Our target was a DUF7417 domain-containing protein from a Planctomycetaceae bacterium: MSSLSSASKSLMDQMIAFELGDLDEAETVSLFQQLIDDGTVWRLQGSYGRMAQQLIETGRCLLAPVSQRDYFGNVVPGRHDIEPGQPGTGQFVQEQQLSSDDLPFDPLS

We started from this nanobody: QVQLVESGGGLAQAGGSLRLSCAASGRTYLSQIRAWFRQPPGKEREFVAAGVLYDGRTYYADSVKGRFTISRDNAKNTVYLQMNSLKPEDTAVYYCAASLFGDMTDEEDYSYWGQGTQVTVSS

In silico complex, binder last:
């Protein structure tokens, strides 16, 4: 390995790989967590926001720490703006891991 | 998993009123944007009204502005569409929709949809 592998890839390179179907589930979750955390996901092509919402609602991703705005000015809550145990919180992610072994994973569908 | 269930449709006379309900069920629901769309007979589905639960903003299509009102009951996780001064042109299947983000008037931005409820307005 000439450098750090997936940790050193640019965000753009990861997005290209995602669109080509070259990412596995863990890599997809990692990419989308970065896009959620910086708020970019809500301002891209709508398929990105829909995928992020799915990952949050199935307990695979967290909401960002603070609230964000999408392209149209709608507020997307941060994980601390909502009650613990709701989708997007750490408690919800933990509960989903304990209660469901094989959640469906279906990128861009 | 979230399900949306519409109710309150039916037959009304022109000038009358109906109130539609859209109950969200399942675990606590993330999607803050709630909307009503309608599909008139033989036409494409069109935007009617939307509300944002988080900050209370509302939006209305010009054809219903002043006659229809979107409201909510957060304790019941239910959104309402109060339809007053009904016209035969309001005859349609009405759909409730929900999303976390996006253009409130664009049906492609909505992730969750109810099954629809028929509203028929006779003259």
């Amino acid at each position: 390995m000439s450098s750090l592998s997936s940790a050193s890839k640019s965000l753009m390179d990861q997005m290209i790989a995602f669109e080509l179907g070259d990412l596995d589930e863990a890599e997809t979750v990692s990419l989308f967590q970065q896009l959620i955390d910086d708020g970019t996901v809500w301002r891209l092509q709508g398929s990105y926001g829909r995928m992020a919402q799915q990952l949050i609602e199935t307990g695979r991703c967290l909401l960002a720490p603070v609230s964000q705005r999408d392209y149209f000015g709608n507020v997307v809550p941060g994980r601390h703006d909502i009650e613990p145990g709701q989708p997007g919180t750490g408690q919800f992610v933990q509960e989903q891991q304990l209660s469901s072994d094989d959640l469906p994973f279906d990128p861009l569908s | 998993q979230v399900q949306l269930v519409e109710s309150g449709g039916g037959l009304a006379q022109a000038g009358g009123s109906l109130r539609l309900s859209c109950a969200a069920s399942g675990r606590t629901y993330l999607s803050q944007i709630r909307a009503w769309f309608r599909q008139p007979p033989g036409k494409e589905r069109e935007f009617v009204a939307a509300g944002v639960l988080y900050d209370g903003r509302t939006y209305y299509a010009d054809s219903v502005k002043g006659r229809f009102t979107i409201s909510r009951d957060n304790a019941k996780n239910t959104v309402y569409l109060q339809m007053n001064s009904l016209k035969p042109e309001d005859t349609a299947v009405y759909y409730c929709a929900a999303s976390l983000f996006g253009d409130m008037t664009d049906e492609e931005d909505y992730s969750y949809w109810g099954q629809g409820t028929q509203v028929t307005v006779s003259s």

The site combined a helical face, including the target's W42, R50, Q53 and E57, with strands carrying D70, N74 and V75 and nearby loops. The binder met it with all three CDR loops. I'll number residues sequentially along each chain. Every structure and binding effect you'll see was predicted by a model, and none is an experimental finding.

## Trial 1: positions 99 and 103

We began in CDR3, with S to Y at position 99 and D to G at position 103. On a quick pass, the pair seemed to hurt predicted binding. S99 had grazed the target's Q53, and D103 had rested against its F72. The variant could not be placed reliably, so added bulk and a lost side chain both remained suspects.

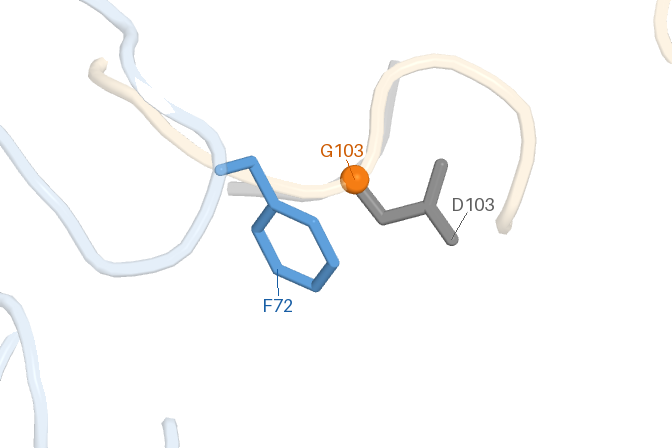
D to G at position 103 near the target's F72, overlaid on the earlier pose, with the old side chain gray, the new residue orange and the target blue. Only one of the repeated predictions is pictured each time, with dashes for its possible hydrogen bonds; the text goes by what most predictions agree on, which may be fewer bonds.

## Trial 2: positions 101 and 103

Next came F to L at position 101 and D to E at position 103. According to the structural model, they decreased binding. The F101 ring had lain against the target's W42, G49, R50 and D70. Leucine lacks that flat face, and glutamate lengthens the acid beside F72. Either might explain why no convincing complex emerged.

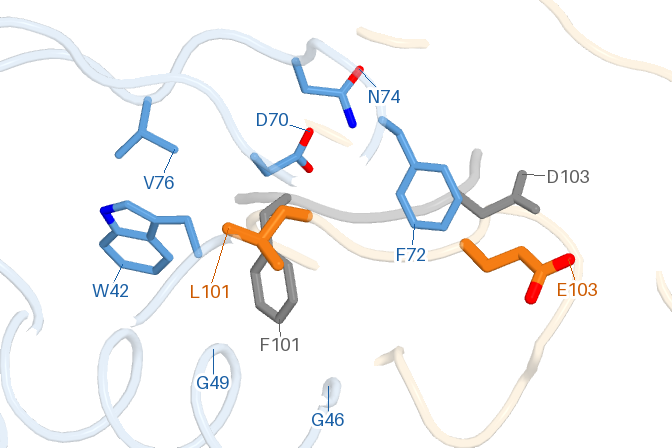
F to L at position 101 and D to E at position 103, with the target's W42, G49, D70 and F72.

## Trial 3: positions 101 and 112

This variant combined F to N at position 101 with Y to R at position 112. Its predicted binding trailed that of the running best. Two CDR3 rings went at once, including the tyrosine that packed against and hydrogen-bonded to the target's E57. Arginine could in principle pair with that acid, but the model found no dependable arrangement.

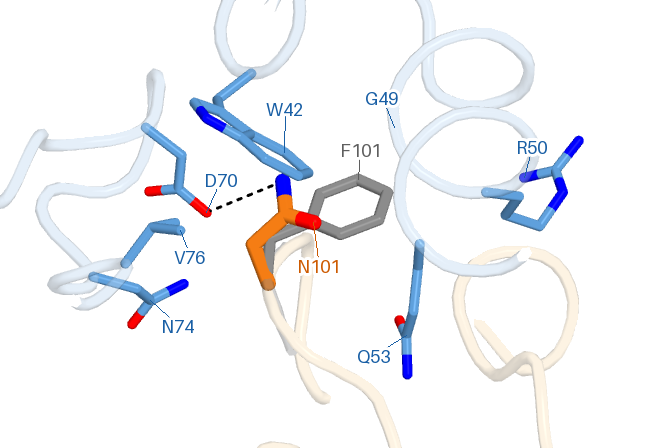
F to N at position 101, among the target's W42, G49, R50 and D70.

## Trial 4: position 108

E to S at position 108, in CDR3, looked neutral for predicted binding. E108 had made a backbone hydrogen bond with the target's R50, which serine only brushed. That link was apparently dispensable, and the running best stayed as it was.

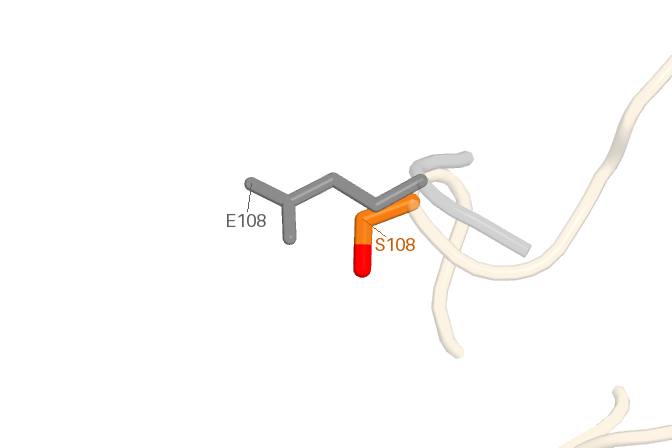
E to S at position 108, with no target residue near enough to draw.

## Trial 5: position 27

In the model, R to I at position 27 left binding about unchanged. This CDR1 arginine had leaned on the target's F92, whereas isoleucine found no lasting partner. The contact seemed to contribute little here, and R27 stayed.

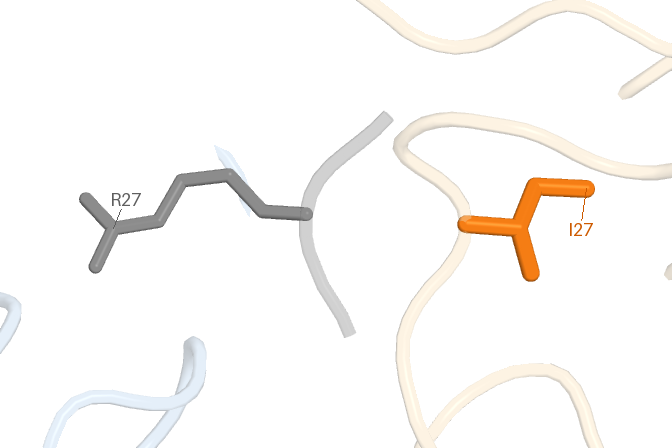
R to I at position 27, with the old binder overlaid on the new pose and no target residue in drawing range.

## Trial 6: position 102

With G to N at position 102, computed binding fell short of the running best. This CDR3 glycine had hydrogen-bonded through its backbone to the target's D70 and N74, and the variant had no reliable pose. Glycine allows close approach and unusual backbone angles, so a side chain may have crowded the strands or bent the loop.

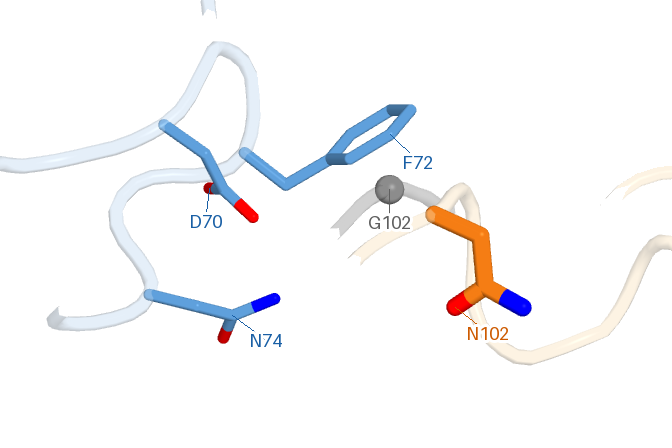
G to N at position 102, beside the target's D70, F72 and N74.

## Trial 7: positions 30 and 101

L to E at position 30, together with F to E at position 101, appeared to weaken predicted binding. L30, in CDR1, had packed against the target's I56 and E57, and F101 against a patch including D70. Each substitution put an acid near a target acid in place of a hydrophobic group, plausibly explaining why the complex became uncertain.

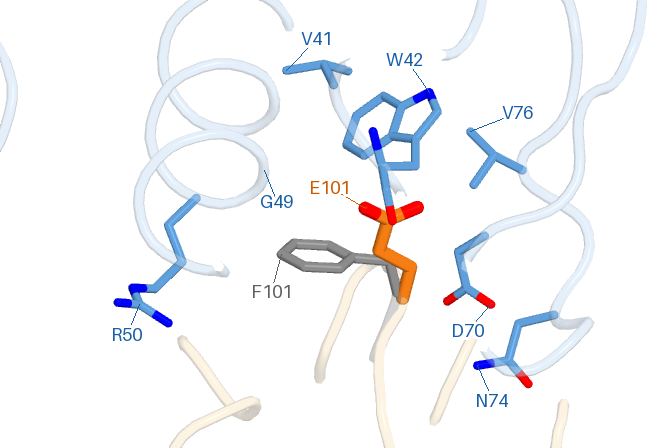
F to E at position 101, overlaid on the earlier pose, with the target's W42, R50 and D70.

## Trial 8: position 103

The model had D to W at position 103 reducing binding. You might expect tryptophan to stack on the target's F72, aspartate's old partner, yet no trustworthy pose came out. Perhaps aspartate's particular size and charge helped shape CDR3, though the contacts could not tell us.

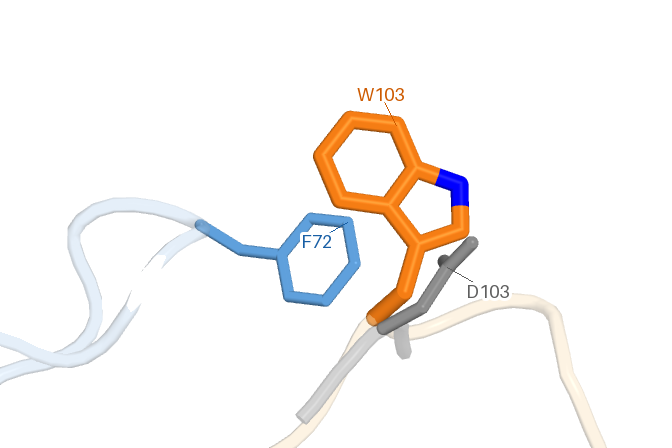
D to W at position 103, overlaid on the earlier pose beside the target's F72.

## Trial 9: positions 99 and 102

Here we had S to N at position 99 and G to Q at position 102. Predicted binding lagged behind the running best, and the placement was unreliable. S99 had only skimmed the target's Q53, while G102 had bonded to D70 and N74. Losing glycine could have sufficed, as in trial 6, leaving position 99 unresolved.

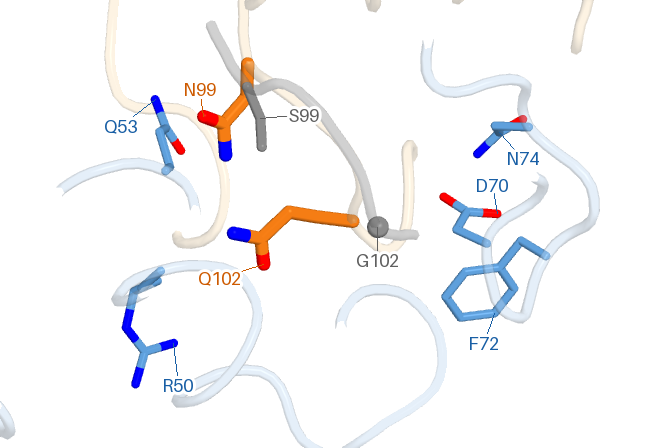
S to N at position 99 and G to Q at position 102, with the target's Q53, D70 and N74.

## Trial 10: positions 29 and 31

Back in CDR1, Y to S at position 29 and S to A at position 31 seemed to help predicted binding. Y29 had lacked a stable partner, whereas S29 made a backbone hydrogen bond to the target's Q86. A31 gave up serine's bond to the target's Q53. Elsewhere, the binder's Q32 gained packing on the target's P77, and its E108 lost the bond to R50.

Smaller side chains may have let CDR1 settle against the target's loops, though neither substitution was tested alone. Both went into the new running best.

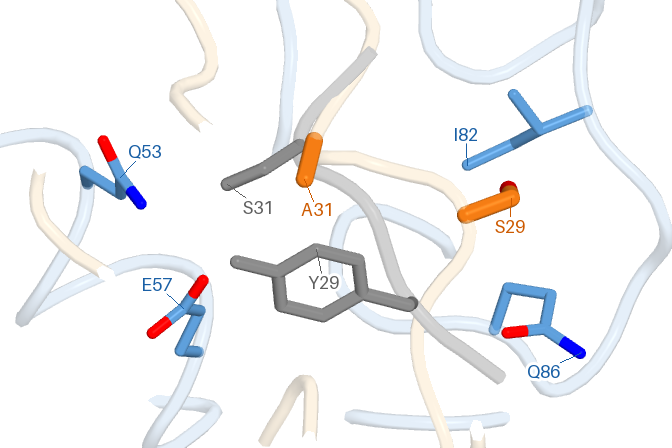
Y to S at position 29 and S to A at position 31, with the target's Q53, E57, I82 and Q86.

## Trial 11: positions 33 and 111

By the model's account, I to Y at position 33 with S to H at position 111 decreased binding sharply. I33, in CDR1, had packed on the target's N74, and S111, in CDR3, now just touched Q53. Both replacements brought in rings, which may have crowded the interface, but without a credible pose we could not say where.

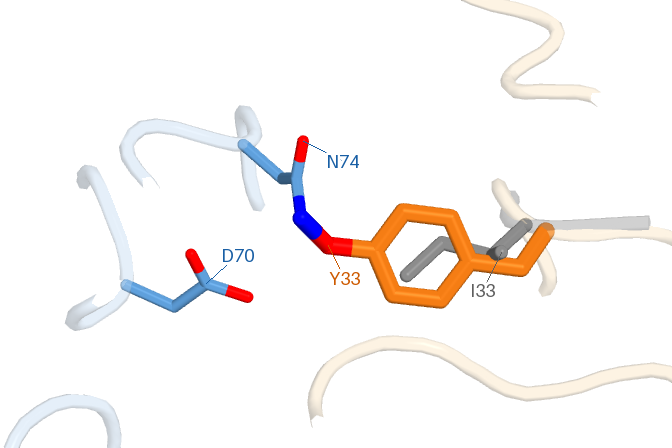
I to Y at position 33, near the target's D70 and N74.

## Trial 12: positions 28 and 112

For T to Y at position 28 plus Y to W at position 112, predicted binding resembled that of the running best. In CDR1, a backbone bond to the target's Q86 gave way to packing on P87 and F92. W112 packed on the target's Q53 and E57 instead of hydrogen-bonding to E57, and the binder's L100 gained a backbone bond to Q53. Gains and losses perhaps balanced, and neither substitution was kept.

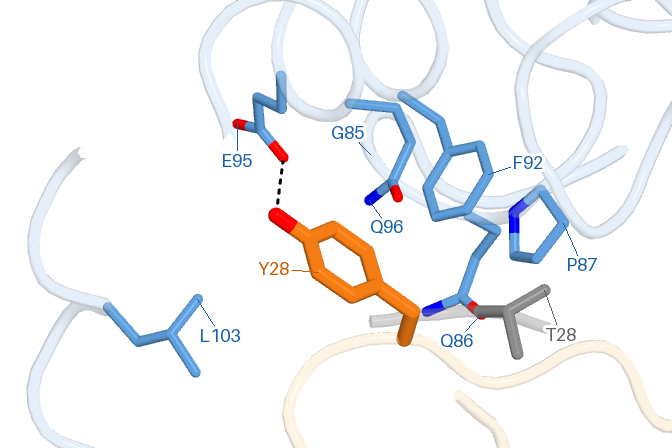
T to Y at position 28 near the target's Q86, P87 and F92, with the old binder overlaid on the new pose.

## Trial 13: position 100

L to E at position 100 looked very damaging to predicted binding. This CDR3 leucine had nestled among the target's W42, Q53 and V76, and the variant could not be positioned with confidence. Burying a charge against tryptophan and valine would cost it its water with little in return, the likely explanation.

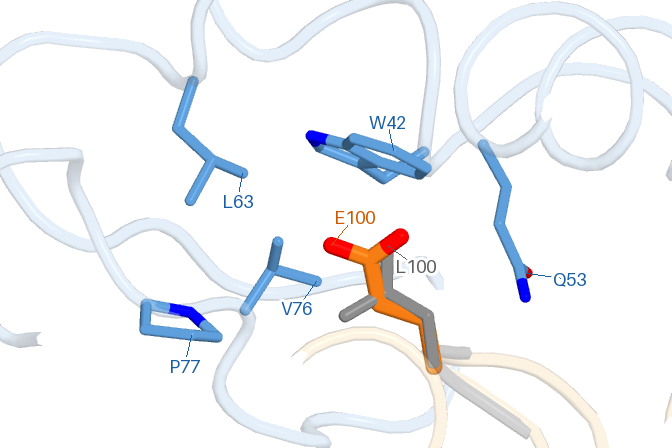
L to E at position 100, overlaid on the earlier pose among the target's W42, Q53 and V76.

## Trial 14: positions 101 and 103

According to the model, F to L at position 101 with D to N at position 103 greatly decreased binding. The ring against the target's W42 was gone, as was the charge beside F72, and no clear pose remained. This echoed trial 2, again without separating the two positions.

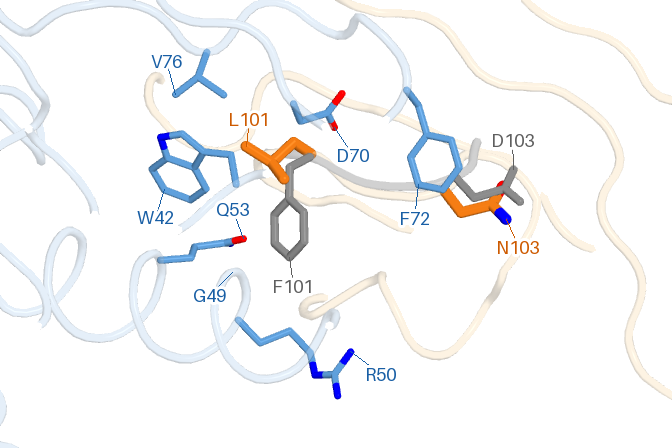
F to L at position 101 and D to N at position 103, with the target's W42, R50, D70 and F72.

## Trial 15: position 54

With Y to F at position 54, in CDR2, predicted binding far surpassed that of the running best. Tyrosine had packed on the target's V75, while phenylalanine also reached S67, P77 and D81. The binder's S29 gained packing on the target's Q86, although its R27 lost a salt bridge to E95.

Only a hydroxyl had been removed. I would infer that it had been awkward to bury, and that the plain ring could sit more snugly against valine and proline. This became the running best.

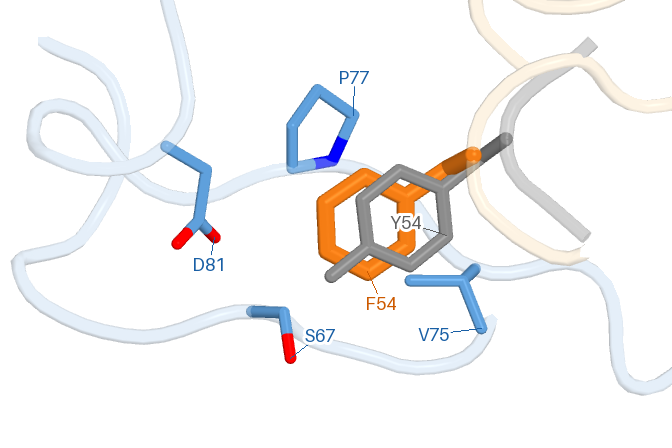
Y to F at position 54, with the target's S67, V75, P77 and D81.

## Trial 16: positions 27 and 102

R to P at position 27 and G to L at position 102 seemed to hurt predicted binding badly, leaving no dependable complex. R27 had been lying against the target's P87 and F92, and proline may have constrained CDR1. But G102, bonded to the target's D70 and N74, had already proved sensitive on its own.

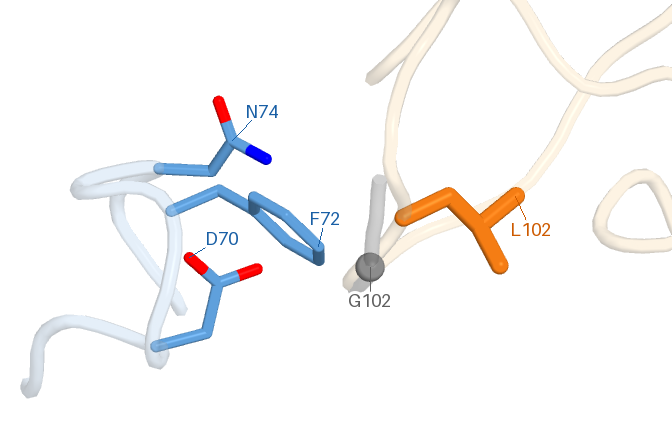
G to L at position 102, beside the target's D70, F72 and N74.

## Trial 17: position 112

In the model, Y to L at position 112 cut binding steeply. Tyrosine had been hydrogen-bonding to the target's Q53, and leucine held no stable contact. CDR1 also lost links to the target's I82, Q86 and P87, which new bonds from the binder's R57 to N74 and L100 to Q53 did not offset. Since tryptophan had been tolerated in trial 12, a large aromatic here may help seat the whole binder.

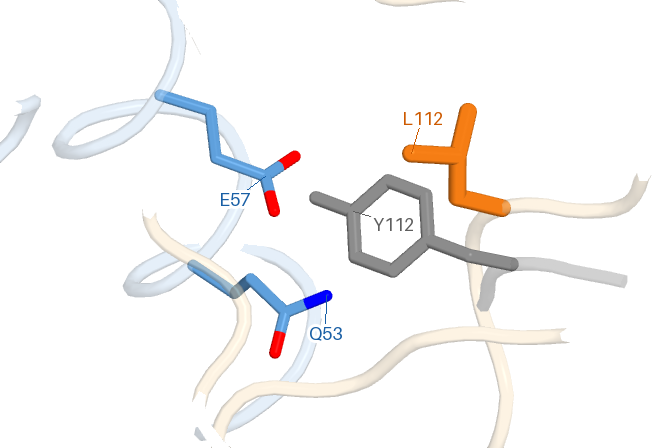
Y to L at position 112, with the target's Q53 and E57.

## Trial 18: positions 26 and 101

With G to H at position 26 and F to L at position 101, computed binding fell far behind the running best. G26, in CDR1, had lightly touched the target's Q86, and F101 had covered the W42 patch. The pose was again uncertain. Losing the ring was a recurring suspect, but histidine might also have disturbed CDR1.

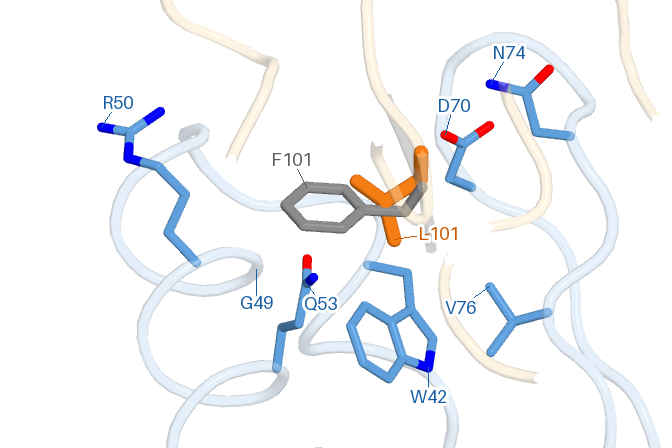
F to L at position 101, among the target's W42, G49, R50 and D70.

## Trial 19: positions 32 and 99

Q to V at position 32 and S to T at position 99 appeared to improve predicted binding. In CDR1, valine kept glutamine's packing on the target's P77, offering it a more hydrophobic partner. In CDR3, threonine grazed the target's Q53, where serine no longer had a steady contact. Such small contact changes did not clearly explain the gain, and both substitutions were kept.

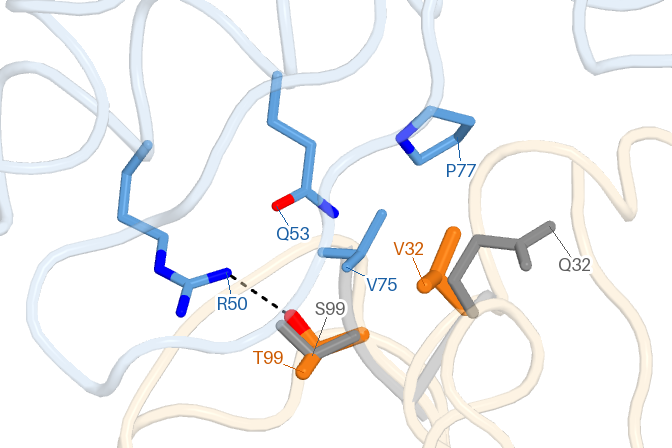
Q to V at position 32 and S to T at position 99, with the target's Q53, V75 and P77.

## What the predictions favored

That variant was the best overall, and its sequence was: QVQLVESGGGLAQAGGSLRLSCAASGRTSLAVIRAWFRQPPGKEREFVAAGVLFDGRTYYADSVKGRFTISRDNAKNTVYLQMNSLKPEDTAVYYCAATLFGDMTDEEDYSYWGQGTQVTVSS

It carried S29, A31, V32, F54 and T99, had a confidently modelled interface, and was predicted to bind far better than the start.

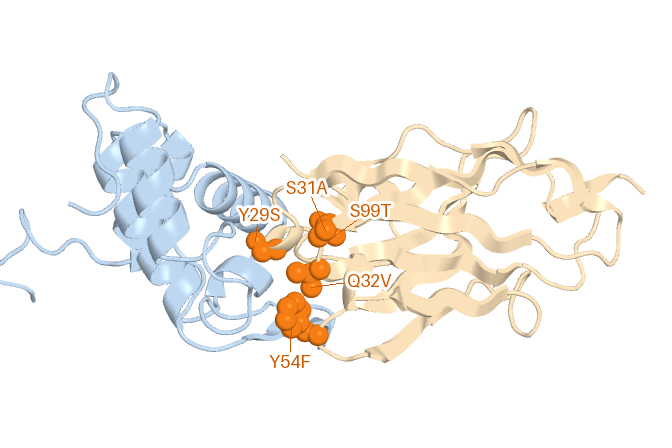
The whole final complex, with the target pale blue, the binder pale orange and side chains that differ from the start as orange spheres.

So what did this target want? In CDR3, the predictions favored hydrophobic L100 against the target's W42 and V76, glycine at 102 for backbone bonds to D70 and N74, and aspartate at 103 beside F72. They favored a large aromatic at 112, by the target's Q53 and E57. F101 also looked worth keeping, although it was never changed alone.

In CDR2, they favored phenylalanine over tyrosine at 54, against the target's V75 and P77. In CDR1, they favored small residues at 29 and 31 as a pair, with S29 meeting the target's Q86, and valine at 32 when accompanied by threonine at 99.

The substitutions to avoid, on these predictions, were an acid at 100, a side chain at 102, tryptophan at 103, leucine at 112 and, more tentatively, giving up the ring at 101 or adding rings at both 33 and 111.